# Mutational analysis of a nanobody designed against IpgE

The target was the bacterial chaperone protein IpgE.

Target sequence: MEDLADVICRALGIPLIDIDDQAIMLDDDVLIYIEKEGDSINLLCPFCALPENINDLIYALSLNYSEKICLATDDEGGNLIARLDLTGINEFEDVYVNTEYYISRVRWLKDEFARRMKGY

Starting nanobody, numbered sequentially along the chain: QLQLVESGGGLVQAGGSLRLSCTASGSDFDGGWFRQGPGKEREFVAYILFRGGSTYYADSVKGRFTISRDNAKNTLYLQMNSLKSEDTAVYYCAASDSDYFGEVVWGKGTRVTVSS

Modelled complex:
């Protein structure tokens, strides 16, 4: 089986590189960090400052209930992070579909929380 | 309209050190470095978030490079130690508004050449 990180690069149309603990800048718009640690592979994207409004925090938690993507905070609690666990997904088509899903959802999350944080 | 000014590149012997600087025109930005070596695609080096100070490093530079920030000066620093010939590249600062309203902005790049 190909290295999952290499499959992700092929699915995104970027050069094959060693991407352990790498970041990919898509369209000068989305920074995705690819975290490989042992057998684990995760896509991570900081997309929003951690909301101070409790209703926005509850909203983020509610998305975890219905979404495949985990919304979490980083170690210091400064940012919302979108995380997708790709561990154990070995088929190219499945990696491609999950990676495209992730990118689409991250873009939506950025826009959604930007609207909420701007306050009209 | 975040704007970035990079400095600190140069020629250095293998095993040596350099410090890169990237000064932004505004505050409250996430930022870091990518590099492009001869005949290679641009690759991630290091990144630091404004809120909370979380850092991310490419595996190839972990333990040798340290990213940091001075918020009073709106400046990021990349301390590069134990330099190797494979670190030779143009280093580009990249930054984005930590409130997620804008696109990532790139610096013009600063060249680092590591000679043996």
């Amino acid at each position: 089986m190909e290295d999952l990180a290499d499959v992700i690069c092929r699915a995104l149309g970027i050069p094959l590189i060693d991407i352990d603990d790498q970041a990919i800048m898509l369209d000068d718009d989305v920074l995705i960090y690819i975290e490989k640690e042992g057998d684990s592979i995760n896509l991570l994207c900081p997309f929003c400052a951690l909301p101070e409004n409790i209703n926005d925090l509850i909203y983020a938690l509610s998305l975890n209930y219905s979404e495949k993507i985990c919304l979490a905070t980083d170690d210091e609690g400064g940012n919302l992070i979108a995380r997708l666990d790709l561990t154990g997904i070995n088929e190219f088509e499945d990696v491609y579909v999950n990676t495209e899903y992730y990118i689409s959802r991250v873009r939506w999350l950025k826009d959604e929380f930007a609207r909420r944080m701007k306050g009209y | 309209q975040l704007q970035l000014v990079e400095s600190g590149g140069g020629l250095v012997q293998a095993g040596g050190s350099l410090r890169l600087s990237c000064t932004a025109s505004g505050s409250d930005f996430d930022g870091g470095w990518f590099r492009q070596g001869p005949g290679k695609e641009r690759e991630f080096v290091a990144y630091i978030l404004f809120r909370g100070g979380s850092t991310y490093y490419a595996d190839s530079v972990k333990g040798r490079f340290t990213i940091s920030r001075d918020n009073a000066k709106n400046t990021l620093y990349l301390q590069m130690n134990s330099l190797k010939s494979e670190d030779t590249a143009v280093y580009y600062c990249a930054a984005s508004d930590s409130d997620y309203f804008g696109e990532v902005v790139w610096g013009k790049g600063t060249r680092v050449t590591v000679s043996s």

All structures and binding outcomes were computed predictions, and none came from measurement.

## Trial 1: L49F+T55I+D99G

L49F+T55I+D99G ranked worse than the starting design, which remained the reference, meaning the best design so far. Binder L49 had rested against target P46, while binder D99 grazed target A49 and binder T55 had no stable contact. The variant could not be placed reliably. Phenylalanine may have been too bulky at position 49, but its effect was not isolated.

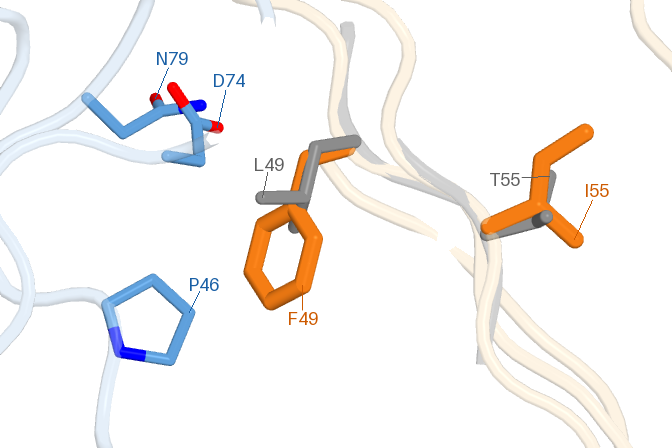
L49F and T55I overlaid on the reference pose, with old side chains in gray, new ones in orange and target P46, D74 and N79 in blue. Each close-up shows one of several predicted models, with close polar atoms joined by dashes; some don't hold up in repeat predictions, and the text doesn't count them.

## Trial 2: S98A+E103P

S98A+E103P was predicted to strengthen binding and became the reference. Both positions stayed at the margin of the interface, but nearby aromatic residues traded places: binder F101 moved onto target P46, F47 and C48, and binder Y100 left target F47 and C48 for A114 and K118. Proline may have stiffened the loop, and it removed a negative charge near target D28, although neither mutation was tested alone.

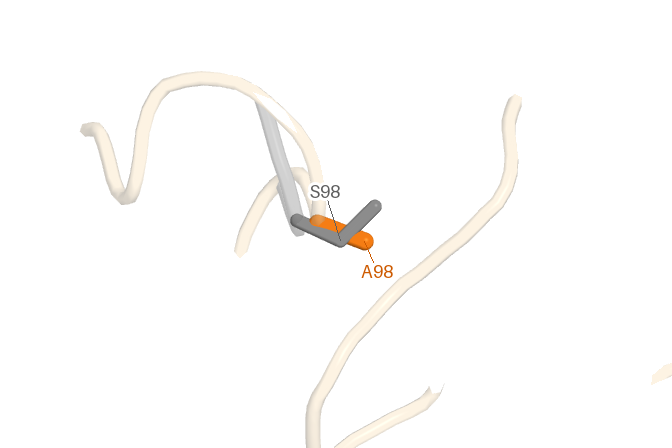
S98A, with no target residue close enough to show.

## Trial 3: Y56D

Y56D ranked far worse than the reference. Binder Y56 had lain against target Y33, and the variant had no dependable binding pose. A short, charged aspartate probably could not replace the contact between aromatic side chains.

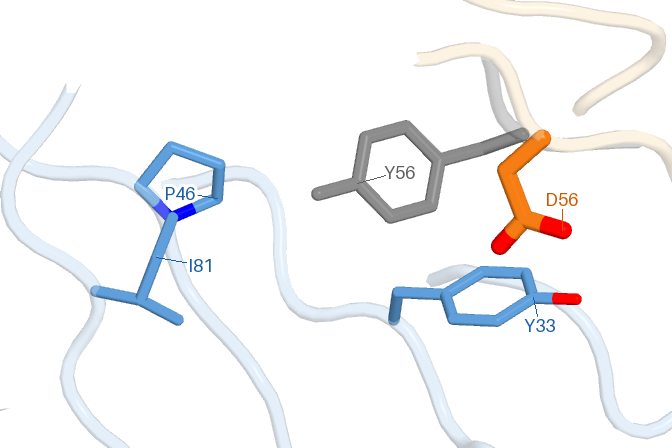
Y56D overlaid on the reference pose near target Y33, P46 and I81.

## Trial 4: Y47F+F101Y

Y47F+F101Y was predicted to weaken binding. Binder Y47 had contacted target L31, while binder F101 sat against target P46, F47 and C48 and made a backbone hydrogen bond with target K110. No reliable pose emerged despite both rings being retained, suggesting that the hydroxyl lost at 47, the one added at 101, or both mattered.

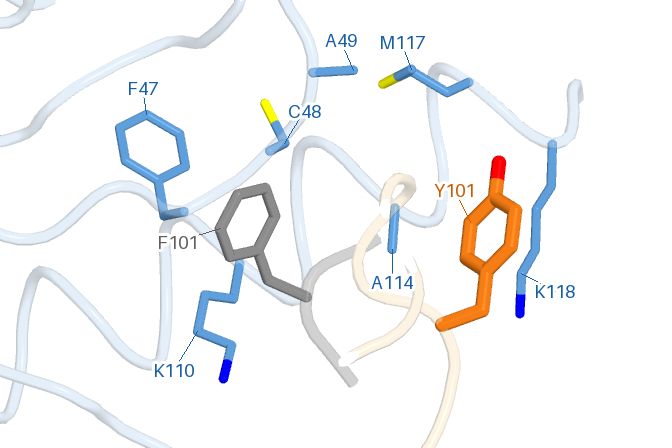
F101Y overlaid on the reference pose near target F47, C48 and K110.

## Trial 5: Y100Q+F101V+P103K

The combination Y100Q+F101V+P103K ranked far worse. It removed the rings that had covered target A114 and K118 and the P46–C48 stretch, along with the proline near target D28 and D29. Lost aromatic packing was a plausible cause, although the variant's placement was too uncertain to confirm it.

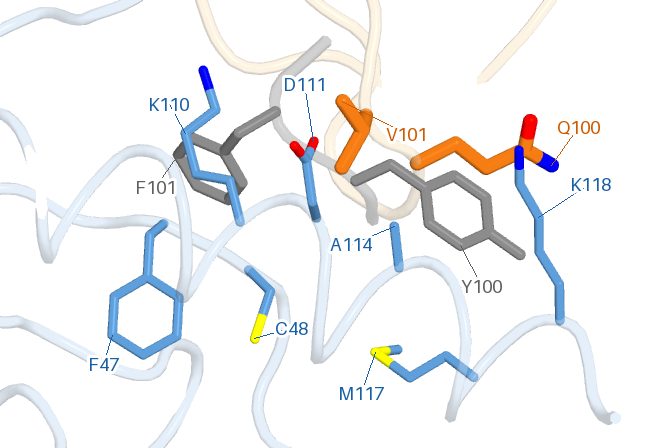
F101V and Y100Q overlaid on the reference pose near target F47, C48, A114 and K118.

## Trial 6: D28N+S96Q+G102T

With D28N+S96Q+G102T, the binder ranked better, and all three mutations were carried forward. None of these positions contacted the target consistently before or after. Elsewhere, binder D59 gained hydrogen bonds with target D20 and Q22 and moved away from the like charge of target D21, which binder E43 approached instead. These indirect shifts did not clearly explain the gain.

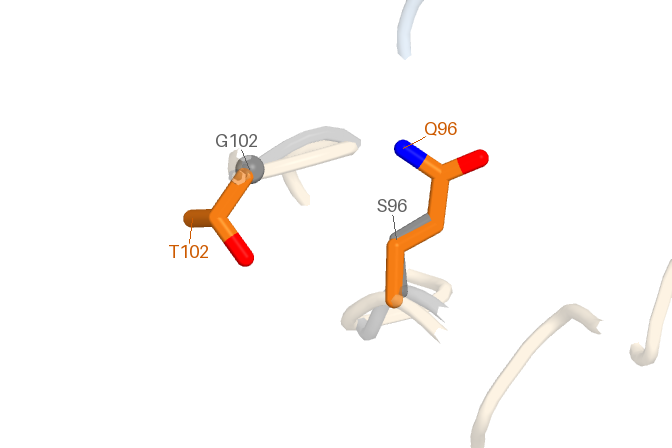
G102T and S96Q, with no target residue close enough to show.

## Trial 7: D99Y+F101W

D99Y+F101W was predicted to weaken binding greatly. Binder D99 had formed a backbone hydrogen bond with target A49, next to the P46–C48 patch occupied by binder F101. The variant lacked a reliable pose, perhaps because the larger side chains crowded this strand.

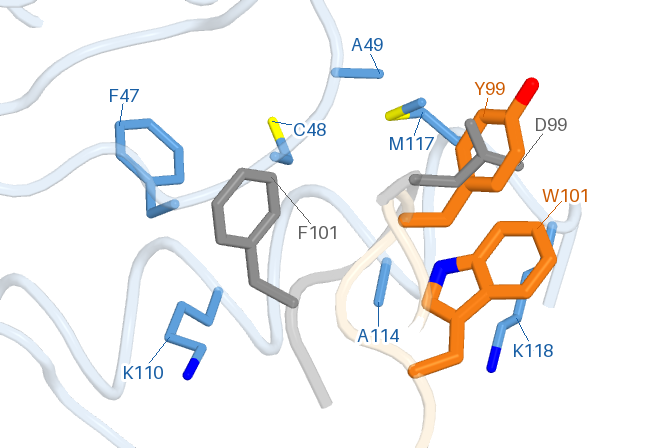
F101W and D99Y overlaid on the reference pose near target F47, C48, A49 and K110.

## Trial 8: L49I+R51K+D99S

L49I+R51K+D99S ranked far worse than the reference. Binder L49 had contacted target P46, and binder R51 had lain along target A49 and G78 with a backbone hydrogen bond to target N79. Binder D99 had bonded to the backbone of target A49. Altered branching at 49 or loss of arginine's flat guanidinium group may have spoiled the fit, but no dependable pose was available to show this.

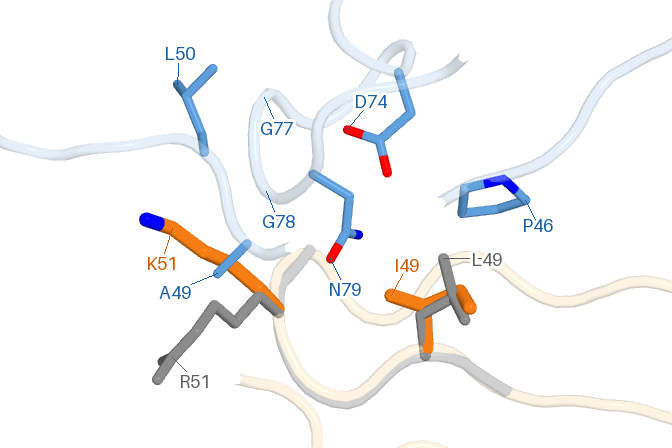
R51K and L49I overlaid on the reference pose near target P46, A49, G78 and N79.

## Trial 9: Y47K+Y100R+F101S

Introducing Y47K+Y100R+F101S was predicted to weaken binding sharply. Charged or small polar side chains replaced the rings that had met target L31, the P46–C48 stretch and the helix bearing A114, M117 and K118. The binder could no longer be placed with confidence, consistent with a loss of hydrophobic packing.

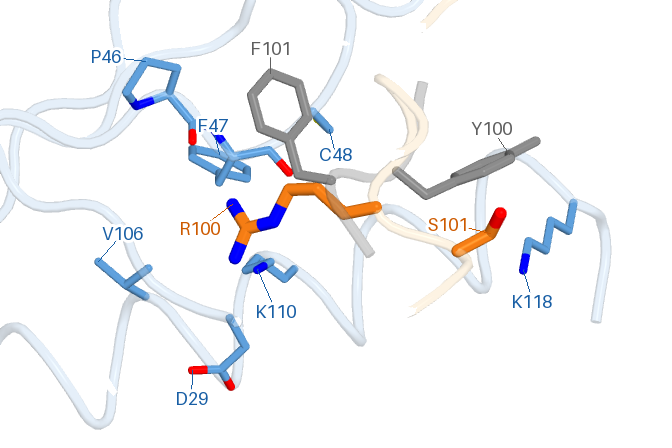
Y100R and F101S overlaid on the reference pose near target P46, F47, C48 and K118.

## Trial 10: P103D

On its own, P103D ranked worse. Binder P103 had rested on target D29, whereas aspartate only brushed target D28. Contacts also shifted elsewhere: binder F44 lost target Y33, and binder K62 gained a salt bridge with target D21. Charge repulsion or a more flexible loop could account for the decline, and either would fit the earlier gain when glutamate was replaced here.

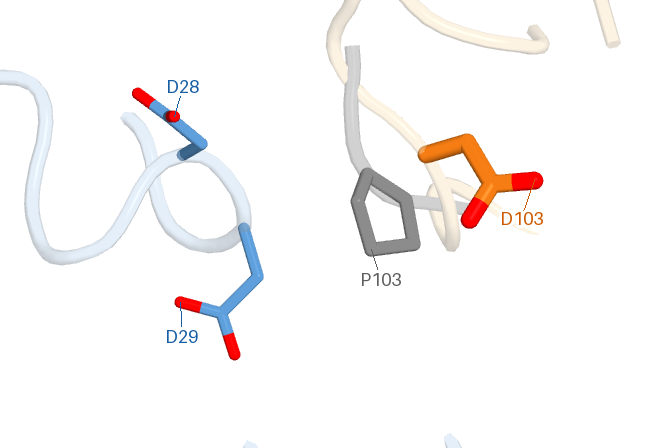
P103D beside target D28 and D29.

## Trial 11: Y56F+Y100Q

Y56F+Y100Q ranked far worse. Binder F56 preserved the contact with target Y33, but binder Q100 kept none of tyrosine's packing against target A114, M117 and K118. Neighbouring binder F101 also slipped off target P46 and C48. This pattern pointed toward position 100, without excluding a cost from Y56F.

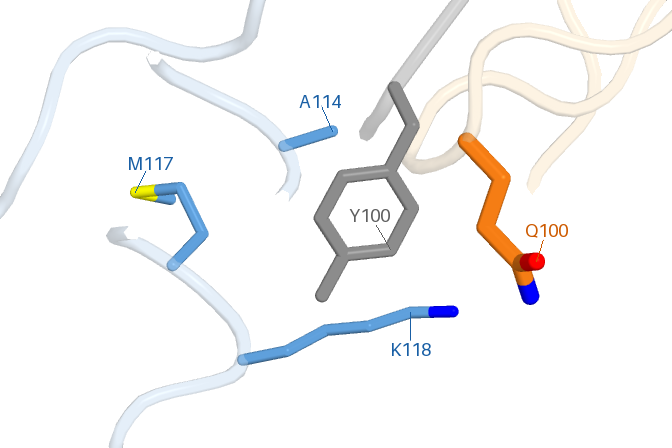
Y100Q beside target A114, M117 and K118.

## Trial 12: R51L+G52N+S54R

R51L+G52N+S54R was predicted to weaken binding substantially. Binder R51 had engaged target A49, G78 and N79, while binder G52 and S54 lightly touched target E76 and D74, respectively. Losing R51 or enlarging its small neighbours may have outweighed any attraction between the new arginine and these acids, though the pose was unresolved.

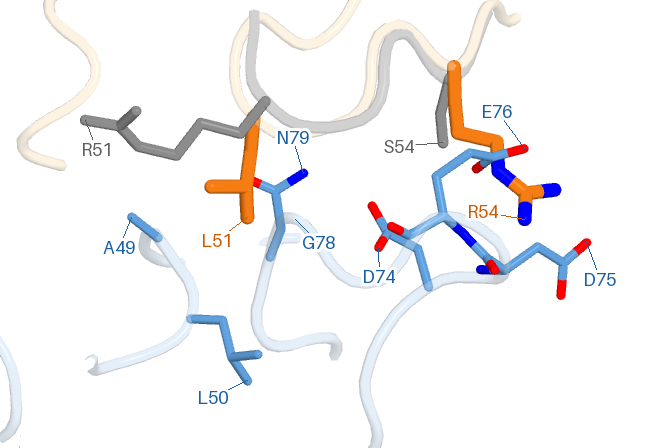
R51L and S54R overlaid on the reference pose near target A49, D74, E76, G78 and N79.

## Trial 13: Y100D

The single mutation Y100D ranked far worse. Tyrosine had spanned target A114, M117 and K118, whereas aspartate made only marginal contact with K118. This trial isolated position 100 and suggested that an opposite charge near the lysine was no substitute for a broad ring against the helix.

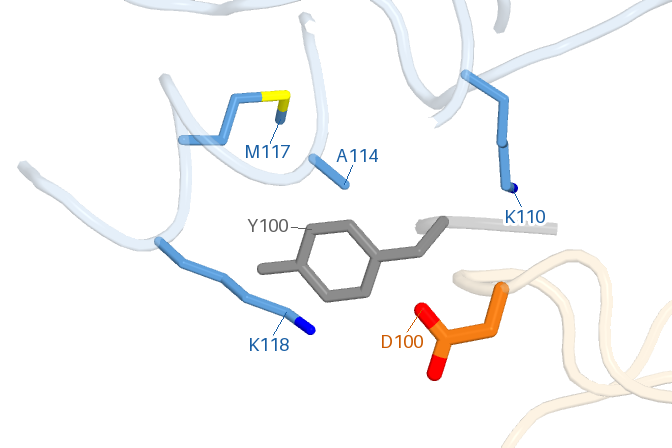
Y100D beside target K110, A114, M117 and K118.

## Trial 14: Y100R+V104A

Y100R+V104A was predicted to weaken binding greatly. Binder R100 only grazed target K118, which carries the same charge. Binder A104 kept the backbone hydrogen bond with target D28 but lost valine's packing against target M25 and D28. Either loss of packing could have contributed.

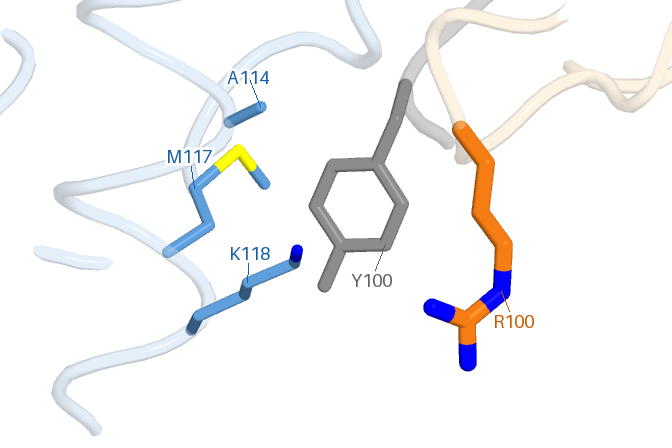
Y100R beside target A114, M117 and K118.

## Trial 15: D30N

D30N ranked far better and became the reference. Neither side chain at binder position 30 had a stable target contact. Elsewhere, binder L49 gained packing against target N79, binder Y56 reached target P46, and binder S54 formed a hydrogen bond with target D74, while some contacts with target D20 were lost. Removing a negative charge may have eased repulsion from the acidic target or resettled the loops, but the contacts established neither.

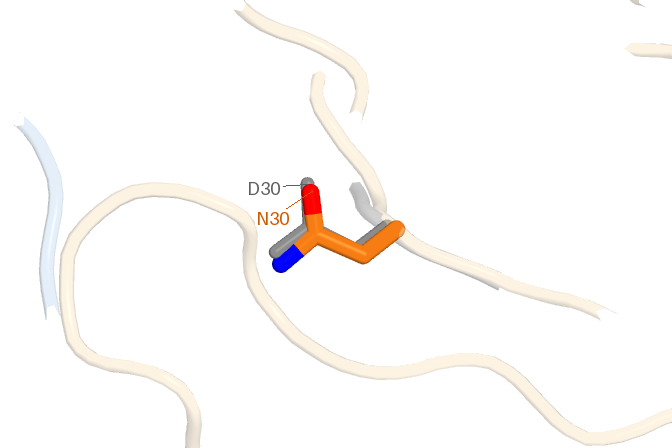
D30N, with no target residue close enough to show.

## Trial 16: L49F+F101G

Against the new reference, L49F+F101G ranked far worse. Binder L49 had fitted against target P46 and N79, and binder F101 against target P46, F47 and C48. The variant had no reliable pose. Glycine probably left the hydrophobic patch uncovered, and phenylalanine at 49 may have added crowding.

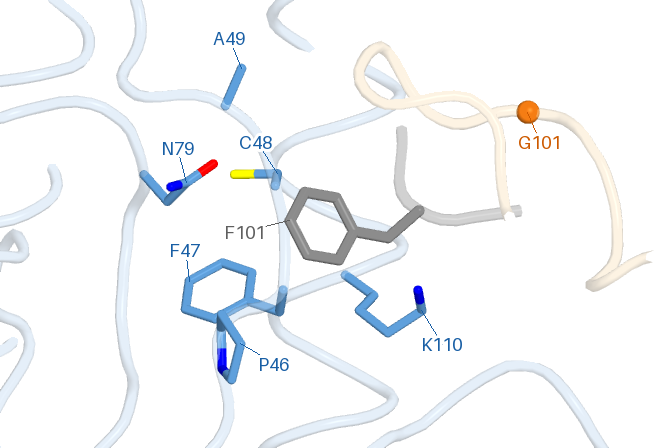
F101G overlaid on the reference pose near target P46, F47, C48 and K110.

## Trial 17: G52Y

G52Y was predicted to weaken binding markedly. Glycine had only skimmed target E76 and G78, whereas tyrosine lay against E76, G77 and G78. Meanwhile, binder D99 lost its packing with target A49. The added contact did not explain the decline; the binder loop may have needed glycine's small size or backbone freedom.

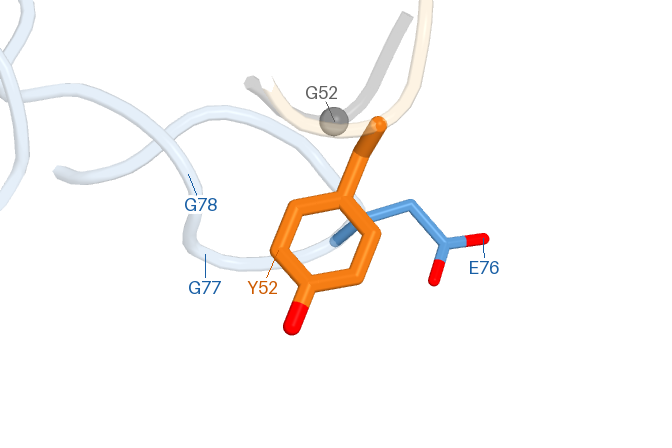
G52Y beside target E76, G77 and G78.

## Final design

The best design came from trial 15 and carried D28N+D30N+S96Q+S98A+G102T+E103P. It ranked far better than the starting nanobody, and its interface was predicted with confidence.

Final sequence: QLQLVESGGGLVQAGGSLRLSCTASGSNFNGGWFRQGPGKEREFVAYILFRGGSTYYADSVKGRFTISRDNAKNTLYLQMNSLKSEDTAVYYCAAQDADYFTPVVWGKGTRVTVSS

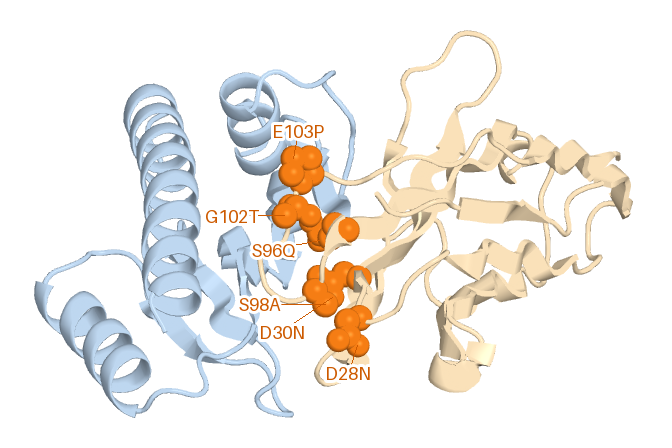
The final complex, with IpgE in pale blue, the binder in pale orange and side chains that differ from the start as orange spheres.

## What the predictions favored

The predictions favored aromatic side chains on IpgE's hydrophobic surfaces: binder Y100 on target A114, M117 and K118, binder F101 on target P46–C48, and binder Y56 on target Y33 and P46. Single mutations supported Y100 and Y56, whereas F101 was changed only in combinations, all of which ranked worse.

Supporting contacts came from binder Y47 on target L31, binder L49 and R51 around target P46, G78 and N79, and binder V104 on target M25 and D28, none tested alone. Near the target's acidic residues, the preferred binder residues were proline at 103 and glycine at 52. Every improvement removed an acidic binder residue, although only D30N isolated such a change, and other variants that removed one still ranked worse.

The predictions argued against replacing the interface rings with small, polar or charged side chains, placing an acid beside target D28 and D29, or adding bulk at binder position 52 and possibly at 49 and 101.